# Fitting a nanobody to a halobacterial output domain

How can a binder grip a surface where acidic side chains lie among greasy ones? Carboxylates are costly to strip of water unless they gain polar partners, while hydrophobic groups favor burial. The strands and loops of this site, on an archaeal halobacterial output domain-containing protein, pose both problems at once.

Target sequence: MEADELQEMLEANGELMVAVADFDQPLELHLHDAEIDEESVRLELTDGVLTFEIDAVTGAWQHTHSLADLGLE

Starting nanobody: EVQLVESGGGLVQPGRSLTLSCAASGFTVEFNGMGWYRQAPGKQRELVAAIGSTVRYYADSVKGRFTISRDNAKNSIYLQMNSLRPEDTALYYCAKTERRGSPRHREENYAYWGQGTQVTVSS

Predicted starting complex, target first:
Amino acid sequence: MEADELQEMLEANGELMVAVADFDQPLELHLHDAEIDEESVRLELTDGVLTFEIDAVTGAWQHTHSLADLGLE
Amino acid sequence: EVQLVESGGGLVQPGRSLTLSCAASGFTVEFNGMGWYRQAPGKQRELVAAIGSTVRYYADSVKGRFTISRDNAKNSIYLQMNSLRPEDTALYYCAKTERRGSPRHREENYAYWGQGTQVTVSS
């Protein structure tokens, strides 16, 4: 995935779900906590900083409400 | 048999540097999630830094000062510790996940641990 494509999706939605090959769960990116560079993404977490390669991104999608978010789970 | 052997600890003055090494056997470090934890006396063990195939993680307390790295030819990971402070005094452990890593870096996801190497930062 291209860095400018990822940045555009994040800016359009304010947040973005991103799948990274190293992890068994997607990451949630927020516009103010993620810094996207040509080669990598720097993501500020509660207690630390995670950096991953743009090329490790296997999918990106708009955050949708889960059943739990809607009170149905 | 999976084994992790830490080395490189010692007594150093504040502001100095140390490099910790973790030699791995029984698996290849290149394709596995690994990390450095530390435990100070009377405190819980905490994640310091983690490394995967394409990811790096640093705790806020060490970002900008510590660097995790991997040497696939030596089947080892390292922790370069610069600008050491008394608060960094701890027993440092190398650890390996059983499966793919979690973004949450939970201690329970690490199945294999070394015996630790002591770092003491004191005047």

All structures and outcomes here are computed predictions, not laboratory measurements. Each step makes substitutions in the nanobody and is compared with the parent, the best design so far. Numbering runs sequentially along each chain and follows no antibody scheme.

1. Q: What happens when CDR2 takes G52L and V55I?

A: Predicted affinity falls, and the starting design remains the parent. There, Gly52 only grazes target Asp22, while Val55 rests against target Asp22, Phe23 and Phe52. Both substitutions add hydrophobic bulk, but the variant cannot be placed reliably on the target, so contacts cannot explain the loss.

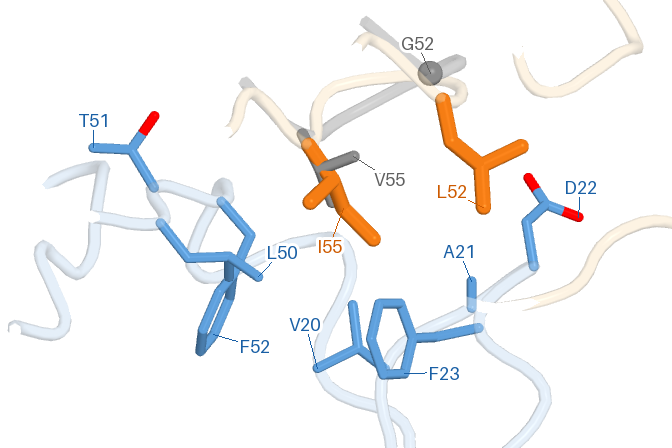
G52L and V55I are shown with old side chains in gray, new ones in orange, and target residues, including Asp22, Phe23 and Phe52, in blue. Each close-up shows one of several predicted models, with close polar atoms joined by dashes; the text follows the consensus of the predictions, so the two can differ.

2. Q: How does the design fare with S53T and V55I in CDR2 and R104I in CDR3?

A: It is a better predicted binder and becomes the parent. Thr53 preserves a backbone hydrogen bond to target Asp22. Ile55 keeps valine's partners, reaches target Leu50 and adds its own backbone bond to target Asp22. Arg104 had no stable partner, whereas Ile104 lies against target Phe23.

Nearby, binder His105 settles onto target Leu45 and Leu50, although binder Arg100, Gly101 and Pro103 give up some contacts. Fuller coverage of the hydrophobic patch probably outweighs those losses, but no single substitution can take the credit.

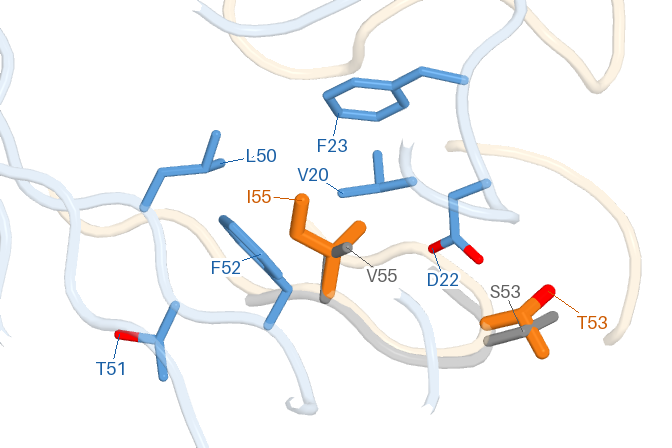
V55I and S53T appear with target Asp22, Phe23, Leu50 and Phe52.

3. Q: What follows from T53N in CDR2 with G101F and P103R in CDR3?

A: The set is predicted to be very harmful and is dropped. Asn53 retains the backbone bond to target Asp22. Phe101 leans on target Asp22 and Phe23 but loses glycine's main-chain bond with target Asp24. Arg103 keeps proline's contact with target Phe23, trading target Gln25 for a hydrogen bond to the backbone of target Pro26. Replacing both glycine and proline may reshape the loop at a cost the new contacts cannot repay.

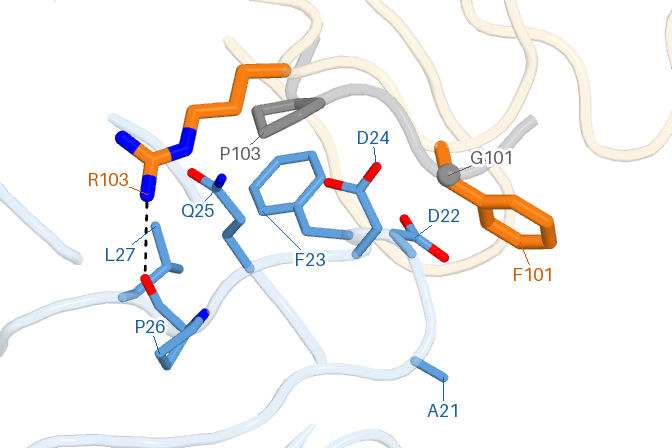
P103R and G101F are drawn beside the target stretch from Ala21 to Leu27.

4. Q: And if T53N is paired with A59L, also in CDR2?

A: Predicted affinity is about level, so the parent stays. Asn53 again holds the backbone bond to target Asp22. Ala59 brushed target Asp47 and Gly48, and the longer leucine rests on that aspartate. Binder Asp60 gains contact with target Gly48, while binder Tyr57 loses target Val49. Since Asn53 is tolerated here, the CDR3 substitutions look the likelier cause of the loss in step 3.

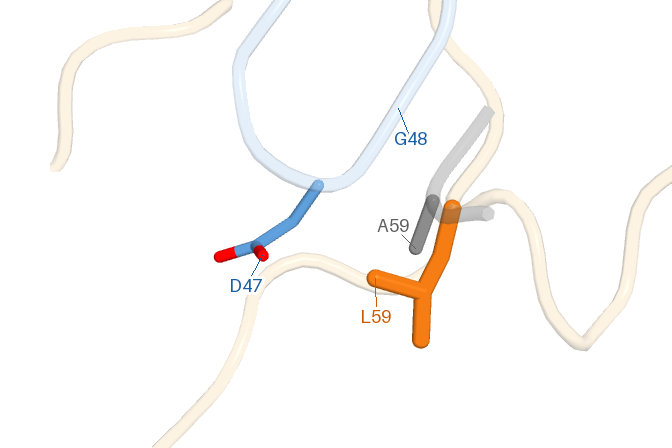
A59L is shown with target Asp47 and Gly48.

5. Q: What do G52R and R56I in CDR2 do alongside H105E in CDR3?

A: They give a far poorer predicted binder, which is set aside. In the parent, Gly52 sits by target Asp22, Arg56 pairs its backbone with target Thr51, and His105 covers target Leu45 and Leu50. No dependable complex emerges for the variant. A carboxylate against leucines is one plausible penalty, though the other substitutions may contribute.

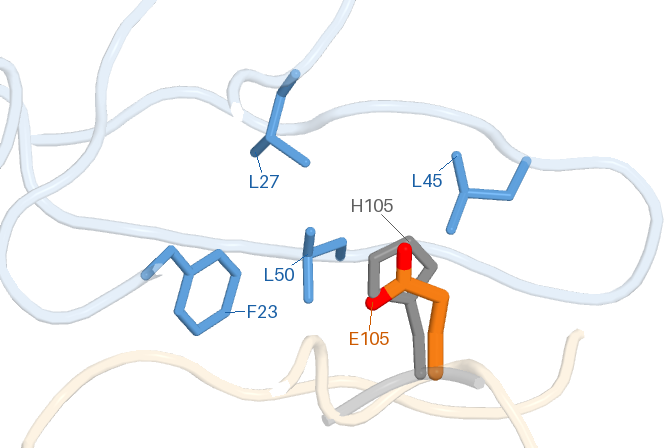
H105E appears among target Phe23, Leu27, Leu45 and Leu50.

6. Q: How do two aspartates, T54D in CDR2 and H105D in CDR3, affect the design?

A: Predicted affinity falls steeply, and neither is kept. The parent's Thr54 hydrogen-bonds to target Asp22 and touches target Ala56, while its His105 lies on target Leu45 and Leu50. The variant's placement is uncertain, but one new negative charge would presumably face an acid and the other a hydrophobic surface.

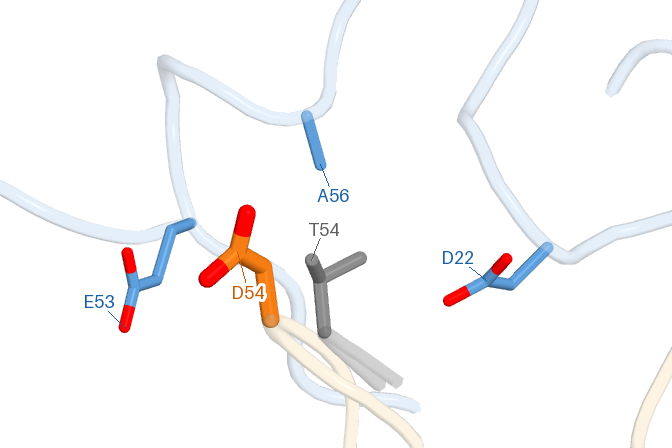
T54D is drawn with target Asp22, Glu53 and Ala56.

7. Q: What comes of S102G and H105F, both in CDR3?

A: This pair is predicted to be strongly harmful, leaving the parent in place. Ser102 skimmed target Phe23 and Asp24, and glycine skims only the latter. Phe105 keeps histidine's contact with target Leu50 but exchanges target Leu45 for Phe23. Meanwhile binder Ile104 loses target Phe23, and binder Pro103 loses target Gln25. The larger ring may displace its neighbor, or glycine may loosen the loop.

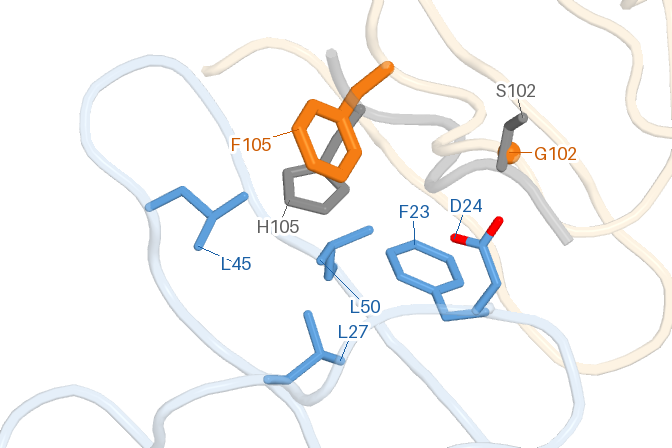
H105F and S102G are shown with target Phe23, Asp24, Leu45 and Leu50.

8. Q: What is the effect of R56K and Y57R in CDR2?

A: The result is a much poorer predicted binder, and the parent stands. Its Arg56 bonds to target Thr51 through the main chain, and its Tyr57 spreads over target Leu45, Gly48, Val49 and Leu50. The variant finds no convincing arrangement. Lysine could make the same backbone bond, so suspicion falls on exchanging an aromatic ring for a charge over nonpolar residues.

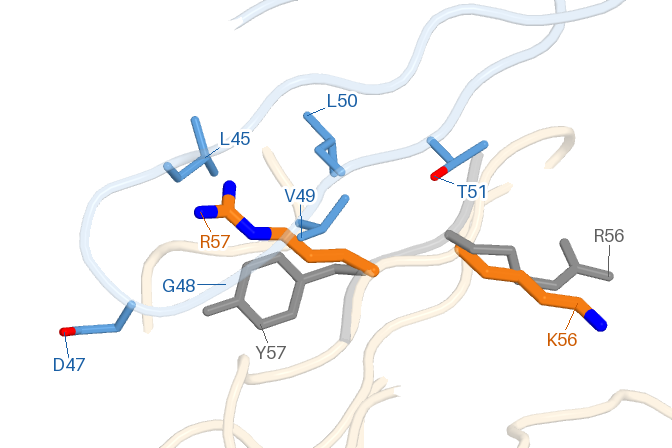
Y57R and R56K, overlaid on the parent's pose, appear with target Leu45, Gly48, Val49, Leu50 and Thr51.

9. Q: Where do T54E in CDR2 and H105M in CDR3 lead?

A: Predicted affinity drops sharply, and both are discarded. The parent uses Thr54 to hydrogen-bond with target Asp22 and His105 to cover target Leu45 and Leu50, but the variant's contacts cannot be assigned. Methionine is a reasonable partner for leucines, so repulsion between binder Glu54 and the target's acids is the simpler guess, though it is not tested alone.

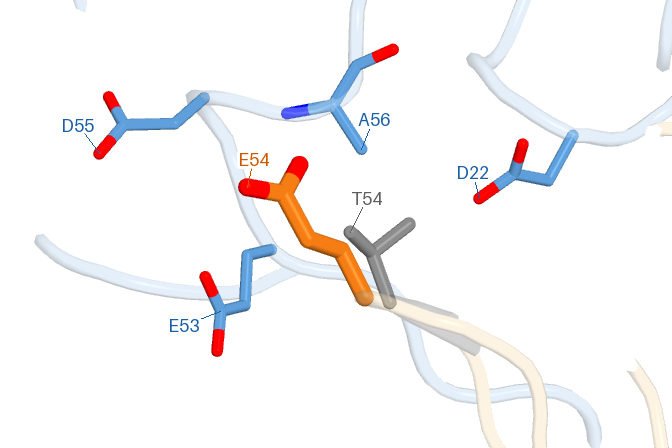
T54E is shown near target Asp22, Glu53, Asp55 and Ala56.

10. Q: What happens when R56K in CDR2 comes with G101L in CDR3?

A: The pair is predicted to be harmless, with no clear gain, so the parent is retained. Lys56 maintains the backbone pairing with target Thr51, which points further toward Y57R as the trouble in step 8. Leu101 nestles against target Asp22, Phe23 and Asp24 and, unlike the earlier phenylalanine, keeps the main-chain bond with that last residue. Binder Tyr57 loses target Val49. At binder position 101, the bond may matter more than smallness.

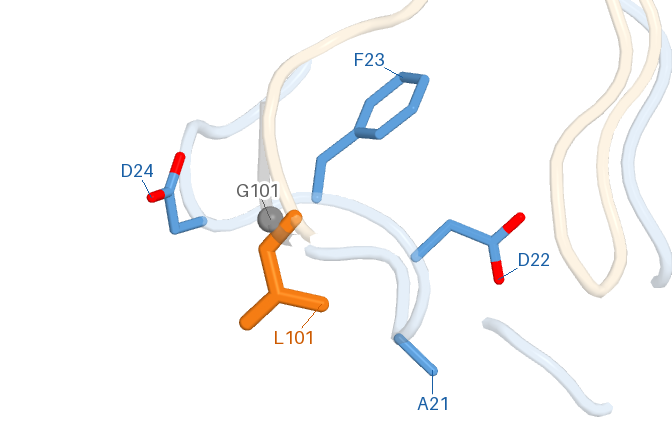
G101L appears beside target Ala21, Asp22, Phe23 and Asp24.

11. Q: How does the design respond to R100K and P103S in CDR3?

A: It becomes a poorer predicted binder, and the pair is dropped. Arg100 had a glancing contact with target Asp22, and lysine has no lasting partner. Ser103 stays on target Phe23 and hydrogen-bonds to target Asp24, but loses proline's contact with target Gln25. Binder Thr54 and Ile55 also lose bonds to target Asp22, and binder Tyr57 leaves target Val49. A small polar residue may cover this surface less well than proline.

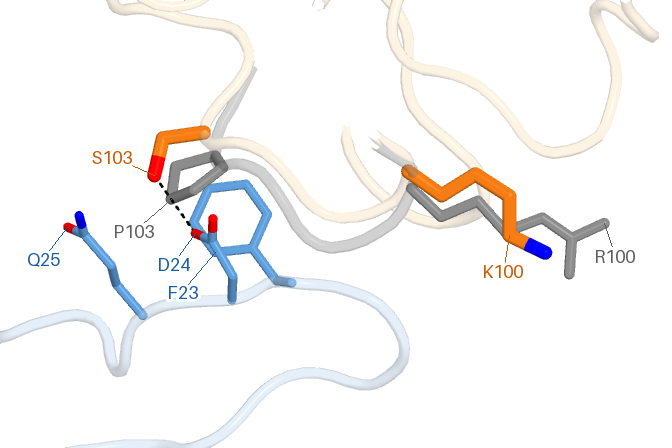
P103S and R100K are drawn with target Phe23, Asp24 and Gln25.

12. Q: What about A59H in CDR2 with S102M in CDR3?

A: Predicted affinity hardly moves, and the parent is unchanged. His59 lies against target Asp47, which alanine only brushed. Met102, like serine, merely grazes target Phe23, and binder Tyr57 loses target Val49. Both substituted positions seem peripheral enough to accept larger side chains without profiting from them.

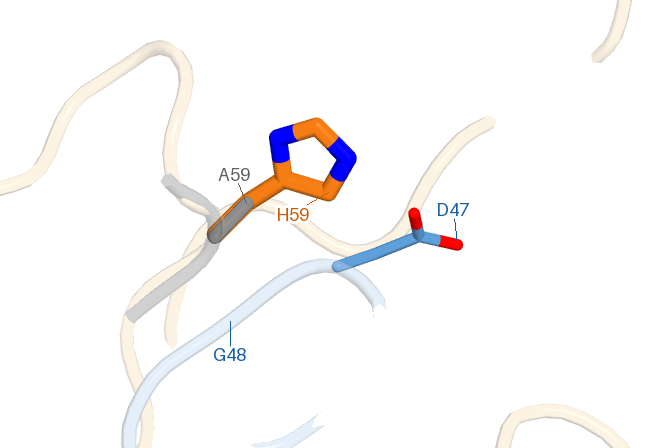
A59H is shown next to target Asp47 and Gly48.

13. Q: What results from Y57R in CDR2 with R106K in CDR3?

A: The combination is predicted to be severely harmful and is not kept. In the parent, Tyr57 covers target Leu45 and Gly48 through Leu50, and Arg106 hydrogen-bonds to target Gln25. The variant has no trustworthy binding geometry. R106K may contribute, but both variants bearing Arg57 fare badly, suggesting that this surface prefers the ring.

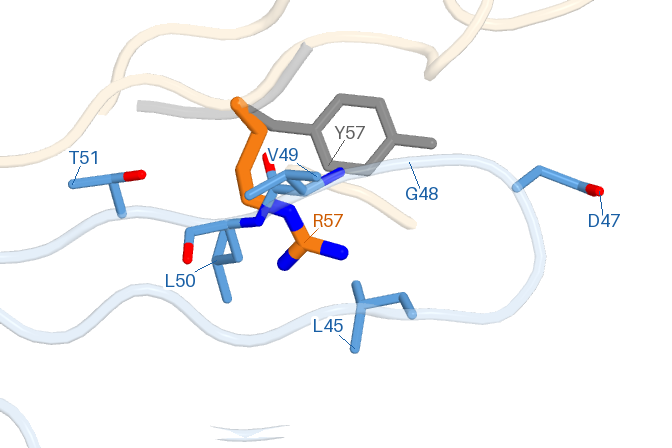
Y57R, superimposed on the parent's pose, is drawn with target Leu45, Gly48, Val49 and Leu50.

14. Q: How do T53S and R56T in CDR2 compare with the parent?

A: Predicted affinity rises, making this variant the new parent. Ser53, the starting residue, keeps the backbone bond to target Asp22, and Thr56 pairs with target Thr51 just as arginine did. These unchanged contacts do not explain the gain. One possibility is that threonine, whose branched side chain favors extended strands, steadies the pairing.

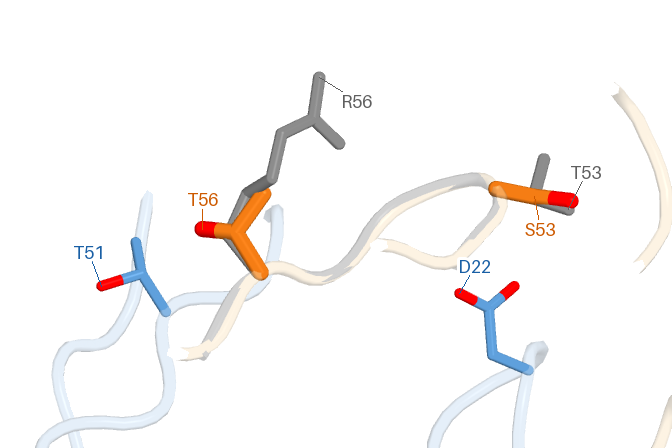
R56T and T53S appear with target Asp22 and Thr51.

15. Q: What do T54R and Y57I, both in CDR2, bring?

A: They yield a far poorer predicted binder, so the parent stays. Its Thr54 hydrogen-bonds to target Asp22 and pairs backbones with target Glu53, while its Tyr57 covers target Leu45 and Gly48 through Leu50. The variant cannot be positioned with confidence. Arginine may be too large despite its complementary charge, or isoleucine may lack the ring's reach.

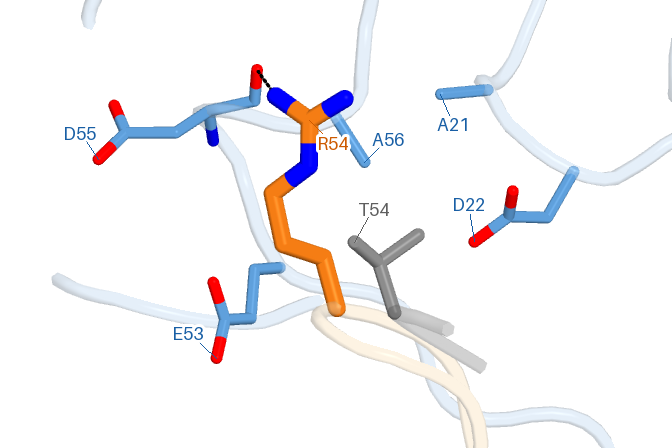
T54R is shown with target Asp22, Glu53, Asp55 and Ala56.

16. Q: What happens with G52L in CDR2 and P103L in CDR3?

A: The pair is predicted to be helpful and is carried forward. Where glycine scarcely met target Asp22, Leu52 presses against target Asp22 and Phe23. Leu103 keeps proline's contacts with target Phe23 and Gln25 and extends to target Leu27.

CDR2 adjusts as well: Ser53 swaps its backbone bond to target Asp22 for a side-chain bond, and Thr54 gives up its bonds to that residue while gaining one to target Glu53. Better burial around target Phe23 is a plausible reason for the gain. G52L also belonged to the poorer variant of step 1, so its effect may depend on its neighbors.

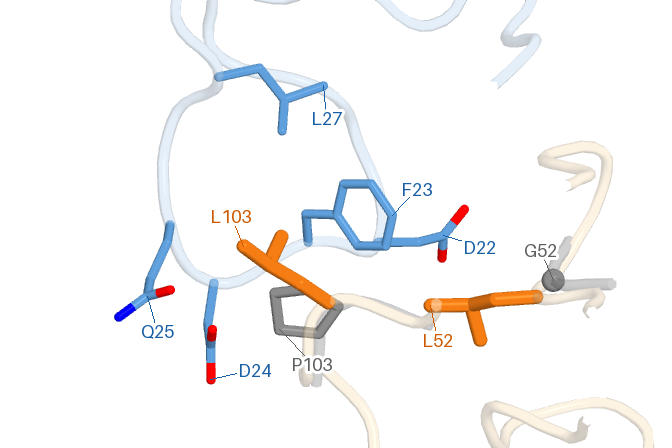
P103L and G52L are drawn with target Asp22, Phe23, Gln25 and Leu27.

The design from step 16 is the best of the series and a far better predicted binder than the start. It differs by G52L, V55I, R56T, P103L and R104I, and its interface is modelled with confidence.

Final nanobody: EVQLVESGGGLVQPGRSLTLSCAASGFTVEFNGMGWYRQAPGKQRELVAAILSTITYYADSVKGRFTISRDNAKNSIYLQMNSLRPEDTALYYCAKTERRGSLIHREENYAYWGQGTQVTVSS

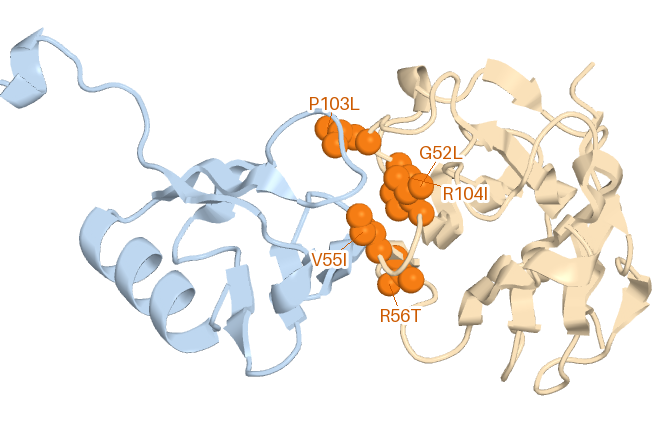
The whole final complex shows the target in pale blue and the binder in pale orange, with side chains that differ from the start as orange spheres.

What does this target want from a binder? The predictions favor hydrophobic side chains around target Phe23, supplied by binder Leu52, Ile55, Leu103 and Ile104. Beside them, binder Tyr57 and His105 lay their rings against target Leu45. Backbone pairing provides the frame: binder Thr56, Tyr58, Asp60 and Gly101 bond with target Thr51, Val49, Asp47 and Asp24, respectively.

At the acidic rim, the favored design uses small hydroxyl side chains, with binder Ser53 meeting target Asp22 and binder Thr54 meeting target Glu53. Binder Arg99 adds a salt bridge to target Asp24. Binder positions 59 and 102 appear to have room for larger residues.

The predictions disfavor charged replacements at binder positions 54, 57 and 105, and CDR3 changes that sacrifice existing packing or the backbone bond to target Asp24 with little in return. Every variant replacing Thr54, Tyr57 or His105 is a much poorer predicted binder, though each also carries other substitutions. The favored course is to keep those residues and extend nonpolar coverage around target Phe23.